# Stepwise changes to a minibinder against a DUF5672 protein

The target was a DUF5672 domain-containing protein from Bacteroidota, possibly a single domain of it.

Target sequence: MNLITALEASRISDIKKNWCVFLNTEKALVENYFEWLDLKIHHPNKALFGKGTLNFKNKSYDIELYYSPFLNYRYDRIYIKDKSIKYNDDIHLYKDLSLCLYHPIIDKPLFRGIPLYKMIPWITEWIVHYQGYKKYGVWLGREIKH

Starting binder: SERERLLKAAEIALELLAESGYKFQTEDDPDNPYDFAILVFPVEFEGERYKAIVVVAKPKGDPDGDKNVQVFVAEVN

This is the structural model for those sequences.
Amino acid sequence: MNLITALEASRISDIKKNWCVFLNTEKALVENYFEWLDLKIHHPNKALFGKGTLNFKNKSYDIELYYSPFLNYRYDRIYIKDKSIKYNDDIHLYKDLSLCLYHPIIDKPLFRGIPLYKMIPWITEWIVHYQGYKKYGVWLGREIKH
Amino acid sequence: SERERLLKAAEIALELLAESGYKFQTEDDPDNPYDFAILVFPVEFEGERYKAIVVVAKPKGDPDGDKNVQVFVAEVN
Repeated sequence: MNLITALEASRISDIKKNWCVFLNTEKALVENYFEWLDLKIHHPNKALFGKGTLNFKNKSYDIELYYSPFLNYRYDRIYIKDKSIKYNDDIHLYKDLSLCLYHPIIDKPLFRGIPLYKMIPWITEWIVHYQGYKKYGVWLGREIKH
Repeated sequence: SERERLLKAAEIALELLAESGYKFQTEDDPDNPYDFAILVFPVEFEGERYKAIVVVAKPKGDPDGDKNVQVFVAEVN
């Protein structure tokens, strides 16, 4: 899915001042473009918490995510709740078993981090490559270095 | 180009917003200083279909306050 906003530049100025506007916007975008996710705003931490089930090639993956655009490093913690997934240097996981979808410094977006709606397709890409890794023993996706 | 088509779909969505008669829905959280209206518009332009999402935020209790309008568009199959 290619997503472009006619007014995306207007979001530059107000994230720190209007965290409620920013998070409600991200919630609206994600839930309306990715109907398999339900999000809740966690007001004390100025964060989004999300749960959903993603189906790919006859397997269901339960996803939990935490997104906090006000952190200076790693804006997200995205987990696939599948006990068969173990830490392995070859499959782009952090040691806490959250997904490694981008480099927090190199891929940092212009404003406050990568918007959540841009990260959701990367979860599907990770799953595609993980299934390939389980079947063929190699990760065919882009290497992300920490 | 794809970008030009997406921008045109966004312009159509803004016209639909202006005609919609939308209403703000107040969130229950007392720490949230804004009311929101979230609208989803199917848009067809030059044979392509789009889903536009419009988010309007206004300060609570200020009917003349400045509104924040954001438009997002993605092509759907």

All structures and binding outcomes were predicted from computer models, not measured.

## Step 1: L16R, Q70N, A74G

In the starting binder, the first template, helix residue L16 had no steady target contact. On strand 3, Q70 hydrogen-bonded to target R11 and T25, and A74 packed against target M1, L3 and Y33.

These replacements probably impaired binding, so the template stayed. R16 made no steady contact, N70 bonded to target S10 instead, and G74 kept only a backbone bond to target Y33. Losing alanine's methyl packing may have contributed.

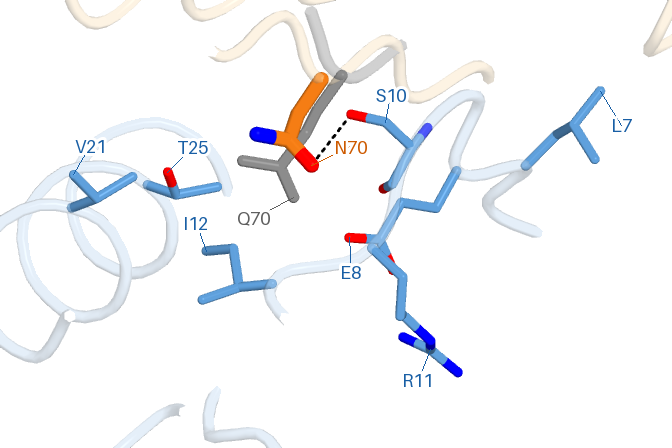
Q70N near target S10, R11 and T25, with the old side chain gray, the new one orange and target residues blue. These views use one predicted model apiece and draw its polar contacts as dashes; a bond that most other predictions lack is treated as absent in the text.

## Step 2: I53R, Q70F

Binder I53, on strand 2, lay against target L29, N32 and Y33, while Q70 made polar bonds to the target.

With both replacements, predicted binding was far poorer. No reliable bound arrangement emerged. A charged arginine plausibly suited this largely nonpolar patch badly, although F70 could share the blame.

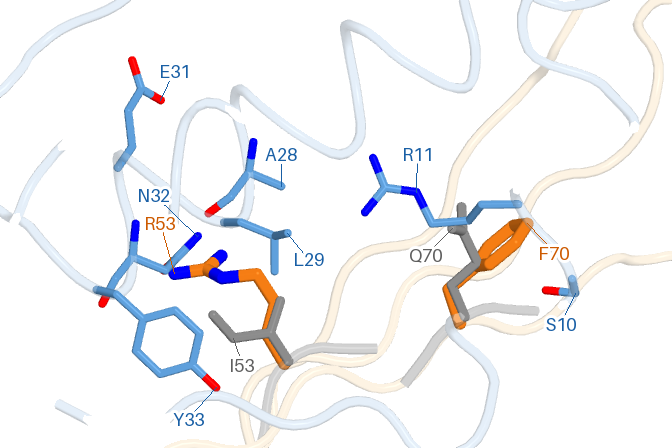
Q70F and I53R laid onto the template's pose, near target R11, L29, N32 and Y33.

## Step 3: V73I

Binder V73, on strand 3, formed a backbone-to-backbone hydrogen bond with target I4.

Predicted recognition of the target was far poorer than with the template, and the variant could not be placed confidently. Isoleucine has the same backbone groups as valine, so the contacts did not explain this.

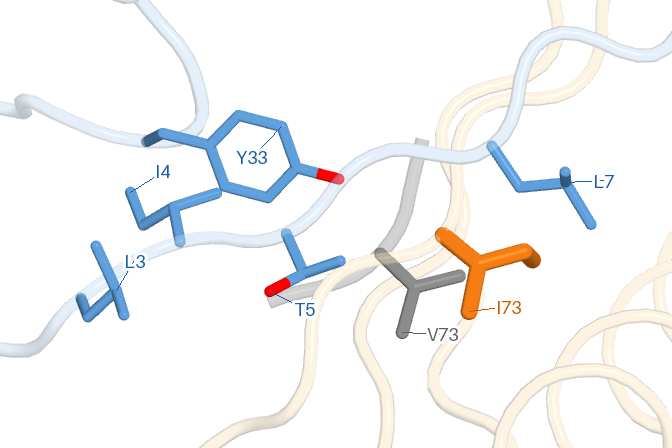
V73I near target L3, I4 and T5.

## Step 4: A52R

Binder A52, on strand 2, only grazed target Y33.

The predicted effect of A52R was a large drop in target engagement, with no dependable pose. Neighbouring strand side chains point opposite ways, so residue 52 probably faced the binder's own interior, where arginine would be hard to accommodate.

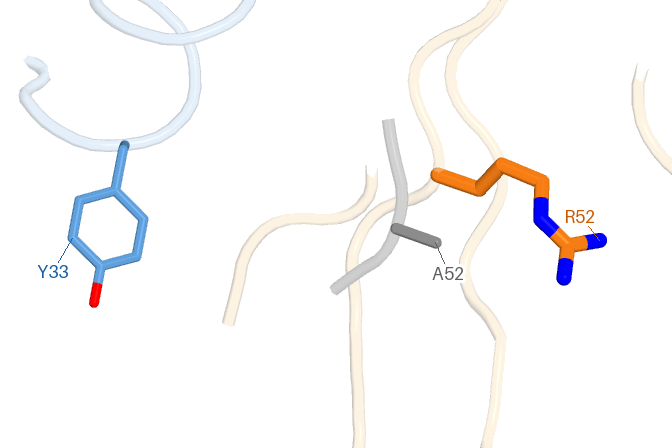
A52R beside target Y33.

## Step 5: V40N, V73H, E75T

Binder V40, on strand 1, brushed target N32. On strand 3, V73 paired with the backbone of target I4, and E75 brushed target N2.

The computed call was far worse, and the binder's position became uncertain. Position 73 had already proved sensitive, but no single replacement could be blamed.

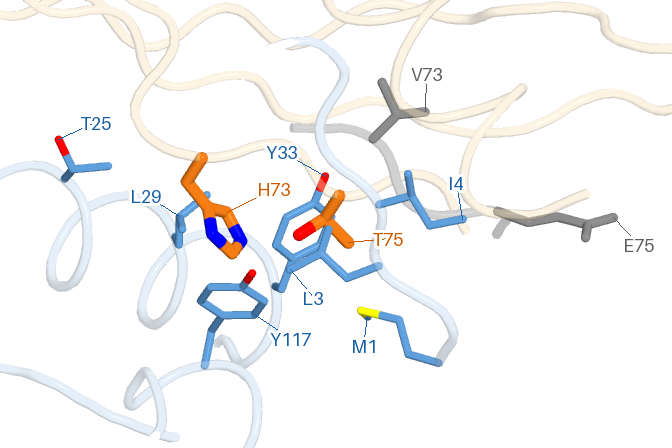
V73H and E75T laid onto the template's pose, near target M1, L3, I4 and Y33.

## Step 6: E27S, A52V, V55M

All three binder residues made marginal contacts: loop residue E27 with target N24 and H43, and strand 2 residues A52 with target Y33 and V55 with target T25 and A28.

The variant was predicted to engage the target far less strongly than the template. It had no trustworthy pose, perhaps because larger side chains crowded strand 2.

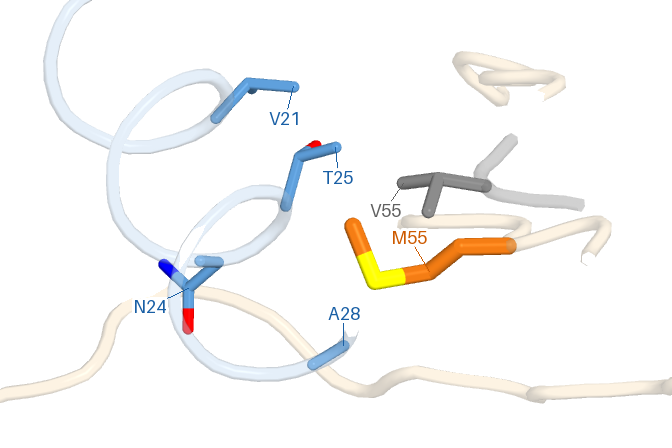
V55M near target V21, N24, T25 and A28.

## Step 7: A52W, I53F, F72R

Binder A52 and I53 sat by target Y33. F72, on strand 3, packed against target T5, R11, T25 and L29, and its backbone bonded to target Y33.

Together the replacements probably impaired binding severely, leaving no convincing complex. Added bulk on strand 2 and a charge in place of the phenyl ring were both plausible causes.

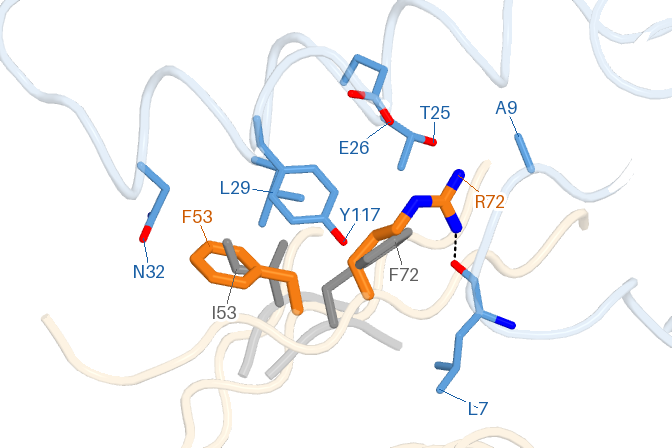
F72R and I53F near target T25, L29 and N32.

## Step 8: K51T

Binder K51, on strand 2, formed a salt bridge with target E35, hydrogen-bonded to the backbone of target N32, and lay against target Y33, which its backbone also bonded.

With K51T, binding was likely to be far poorer. The modelled placement was unreliable. Short, uncharged threonine presumably could replace neither lysine's reach nor its charge.

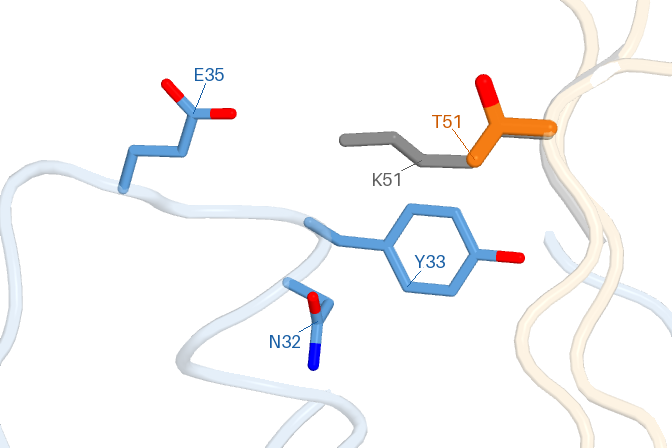
K51T laid onto the template's pose, near target N32, Y33 and E35.

## Step 9: L6F, A52I

Binder L6, in the helix, rested on target I4, and A52 skimmed target Y33.

Predicted recognition fell far below the template's, with no settled pose. Both replacements stayed hydrophobic, which suggested a problem of size or shape.

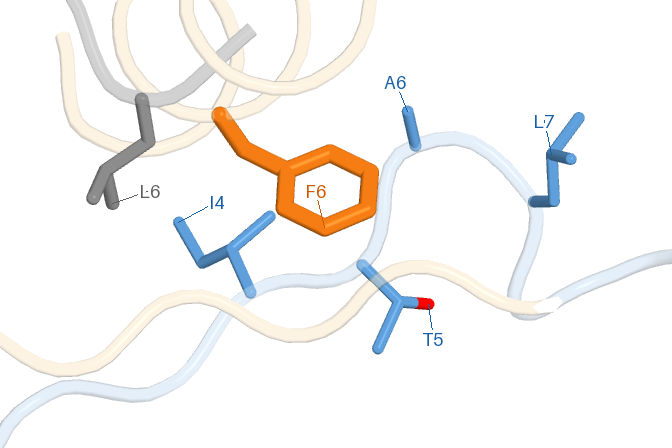
L6F laid onto the template's pose, near target I4, T5 and L7.

## Step 10: D31H, Y34H, V73F

Binder loop residue D31 grazed target C20. Y34, on strand 1, bonded to target N18 and packed against target V21, while V73 paired with target I4.

The predicted effect on engagement was a large reduction, and the complex was poorly defined. Again a larger residue 73 accompanied a loss, though the histidines were not tested separately.

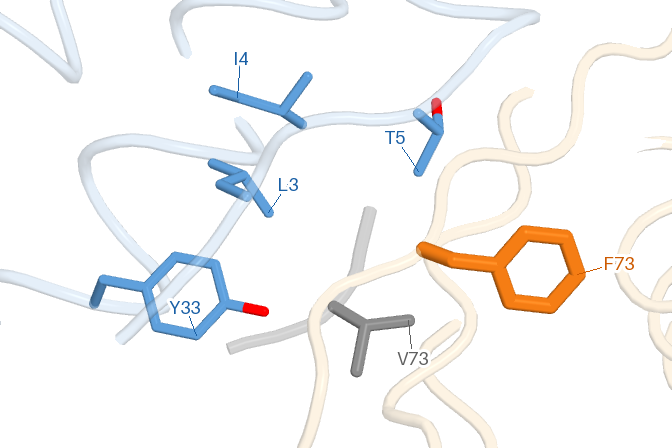
V73F near target L3, I4, T5 and Y33.

## Step 11: A52W, F72S

Binder A52 scarcely reached target Y33, whereas F72 covered a patch including target T25 and L29.

The predicted call was far worse, without a credible pose. Serine could hardly fill the ring's space, but tryptophan at 52 might have been enough to cause the loss.

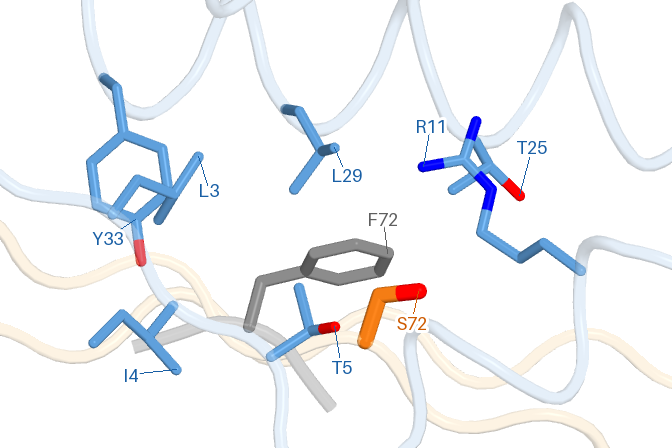
F72S laid onto the template's pose, near target T5, R11, T25 and L29.

## Step 12: D29E, F45Y

Binder loop residue D29 hydrogen-bonded to and packed against target H43. F45, on strand 1, had no steady target contact.

The variant was predicted to engage the target more strongly, and it became the template. E29 kept the packing but not the hydrogen bond, Y45 made no steady contact, and binder Q70 lost target R11. These contacts did not account for the gain.

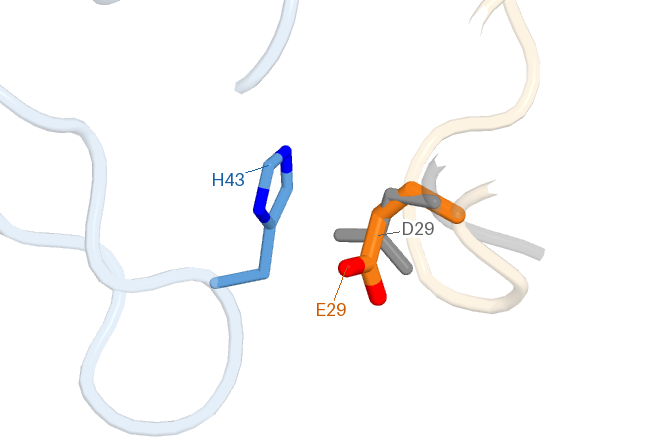
D29E beside target H43.

## Step 13: I53Y

In the new template, binder I53 still lay against target L29, N32 and Y33.

I53Y probably impaired binding greatly, and no reliable pose remained. Arginine and phenylalanine had appeared in similar losses, and this lone replacement suggested that the patch preferred a compact aliphatic side chain.

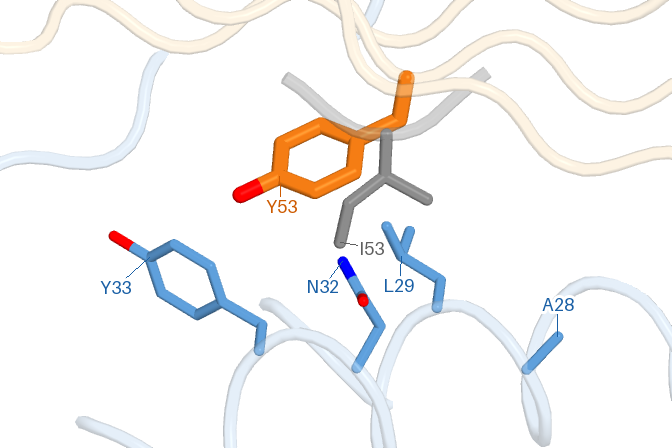
I53Y near target A28, L29, N32 and Y33.

## Step 14: P33L

Binder loop residue P33 rested against target C20.

With P33L, binding was likely to be better, and the replacement joined the template. L33 packed against target K17 and formed a backbone-to-backbone hydrogen bond with it. Binder E27 gained packing on target C20 and a bond to target H43, while Y34 lost its contacts with target N18 and V21. Removing proline frees the backbone and restores an amide hydrogen, which may have let the loop settle more favorably.

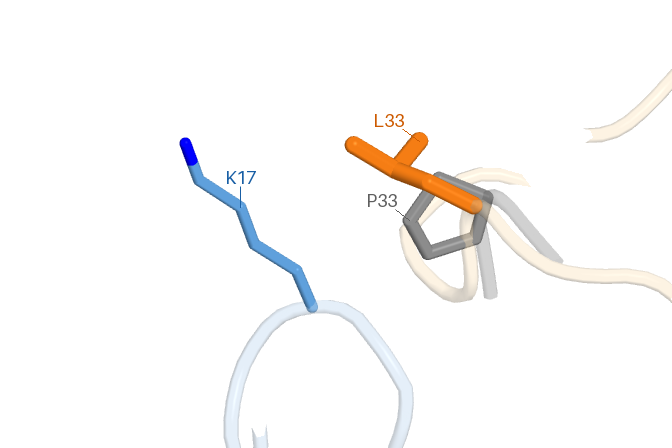
P33L beside target K17, with the old binder laid onto the new pose.

## Step 15: E19R, A57S, Q70R

Binder helix residue E19 had no steady target contact, A57 on strand 2 touched target V21, and Q70 touched target R11.

Predicted recognition improved over the template, and all three replacements were carried forward. S57 still touched target V21, neither arginine made steady contact, and binder E2 and L6 lost target N2 and I4. The contacts left the gain unexplained, but implied that position 70 need not touch the target.

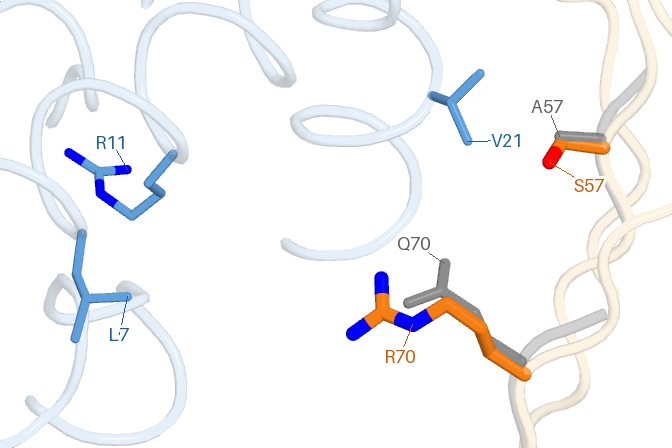
Q70R and A57S near target L7, R11 and V21.

## Step 16: E27N, A52F, A74E

Binder E27 packed against target C20 and bonded to target H43. A52 grazed target Y33, against which A74 both packed and made a backbone bond.

The predicted effect was a large reduction in engagement, so the template stayed. The binder adopted a different pose, in which none of the new residues made steady contact. Enlarging the two alanines may have disrupted the sheet's fit.

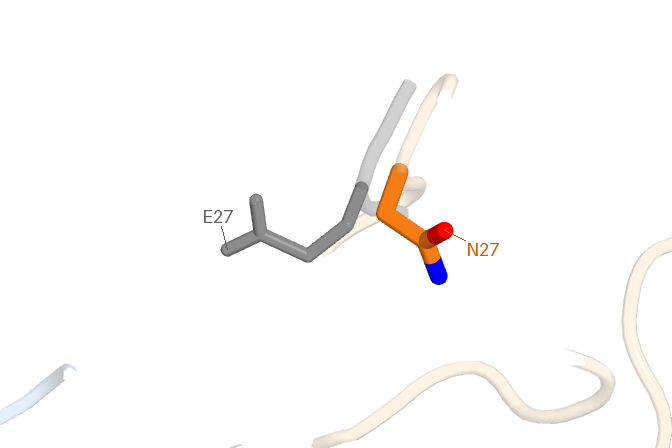
E27N, with the old binder laid onto the new pose and no target residue close enough to draw.

## Step 17: A52K, I53Y

Binder A52 skimmed target Y33, and I53 nestled against target A28, L29, N32 and Y33.

The computed call was far worse, with no dependable placement. I53Y had caused such a loss alone in an earlier template, so lysine's share was unclear.

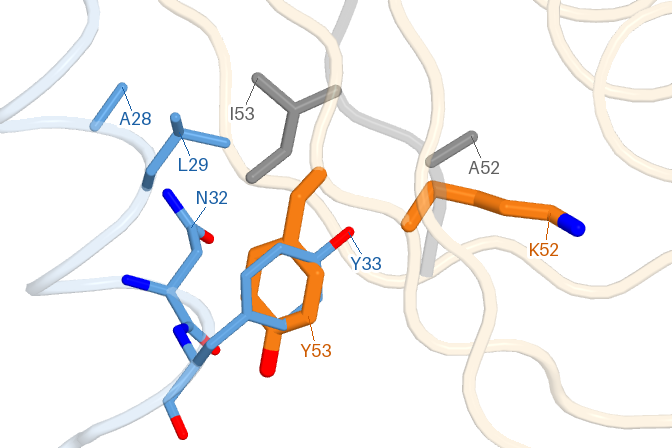
I53Y and A52K laid onto the template's pose, near target A28, L29, N32 and Y33.

## Step 18: E27Y, N32D, L33A

In the binder's loop, E27 bonded to target H43 and L33 packed against target K17. Binder N32 lay against target N18, W19 and C20, bonding to the backbone of the latter two.

The variant was predicted to engage the target less strongly than the template and was dropped. Y27 packed against target C20 and H43, while binder E29 took over the bond to H43. D32 and A33 kept their hydrogen bonds but lost packing on target N18 and K17, respectively. That thinner packing may explain the decline.

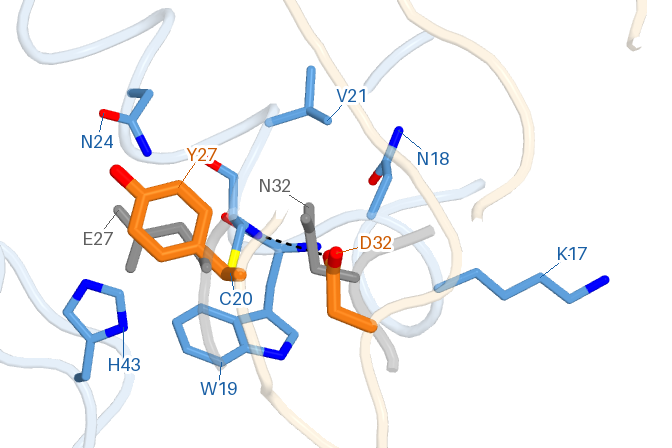
N32D and E27Y near target N18, W19, C20 and H43.

## The best design

The step 15 template, carrying E19R, D29E, P33L, F45Y, A57S and Q70R, was best overall. Its modelled interface was confident and its predicted binding far better than at the start.

Final binder: SERERLLKAAEIALELLARSGYKFQTEDEPDNLYDFAILVFPVEYEGERYKAIVVVSKPKGDPDGDKNVRVFVAEVN

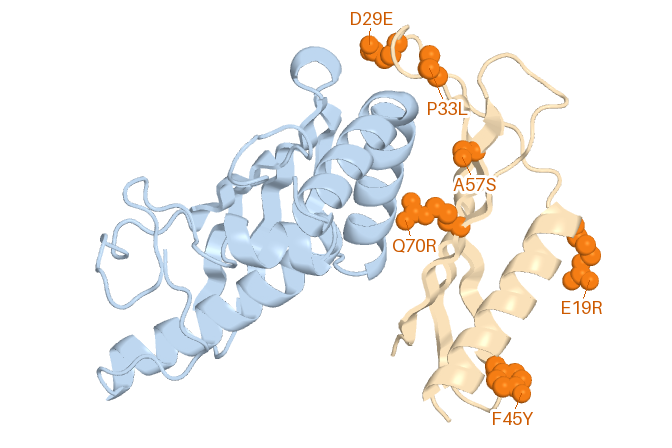
The final complex, with the target pale blue, the binder pale orange and side chains that differ from the start as orange spheres.

## What this target wants

The predictions favored a largely hydrophobic sheet against the target's helical surface from V21 to Y33. Binder F36, I38, V40, I53, V55, F72 and A74 supplied the packing, with compact aliphatic I53 the best-supported choice. At the edge, binder position 51 favored long, positive lysine, which reached target E35.

They also favored a loop fitted around target K17 to C20. Binder L33 offered nonpolar packing and a backbone bond, and N32 hydrogen-bonded to the target backbone. Acidic E27 and E29 met target H43, and D31 formed a salt bridge with target K46, though these roles were not tested singly.

The predictions argued against proline at binder position 33, threonine at 51 and bulky residues at 53. Every variant that enlarged A52 or V73, or replaced F72, also fared far worse, although most carried other replacements too.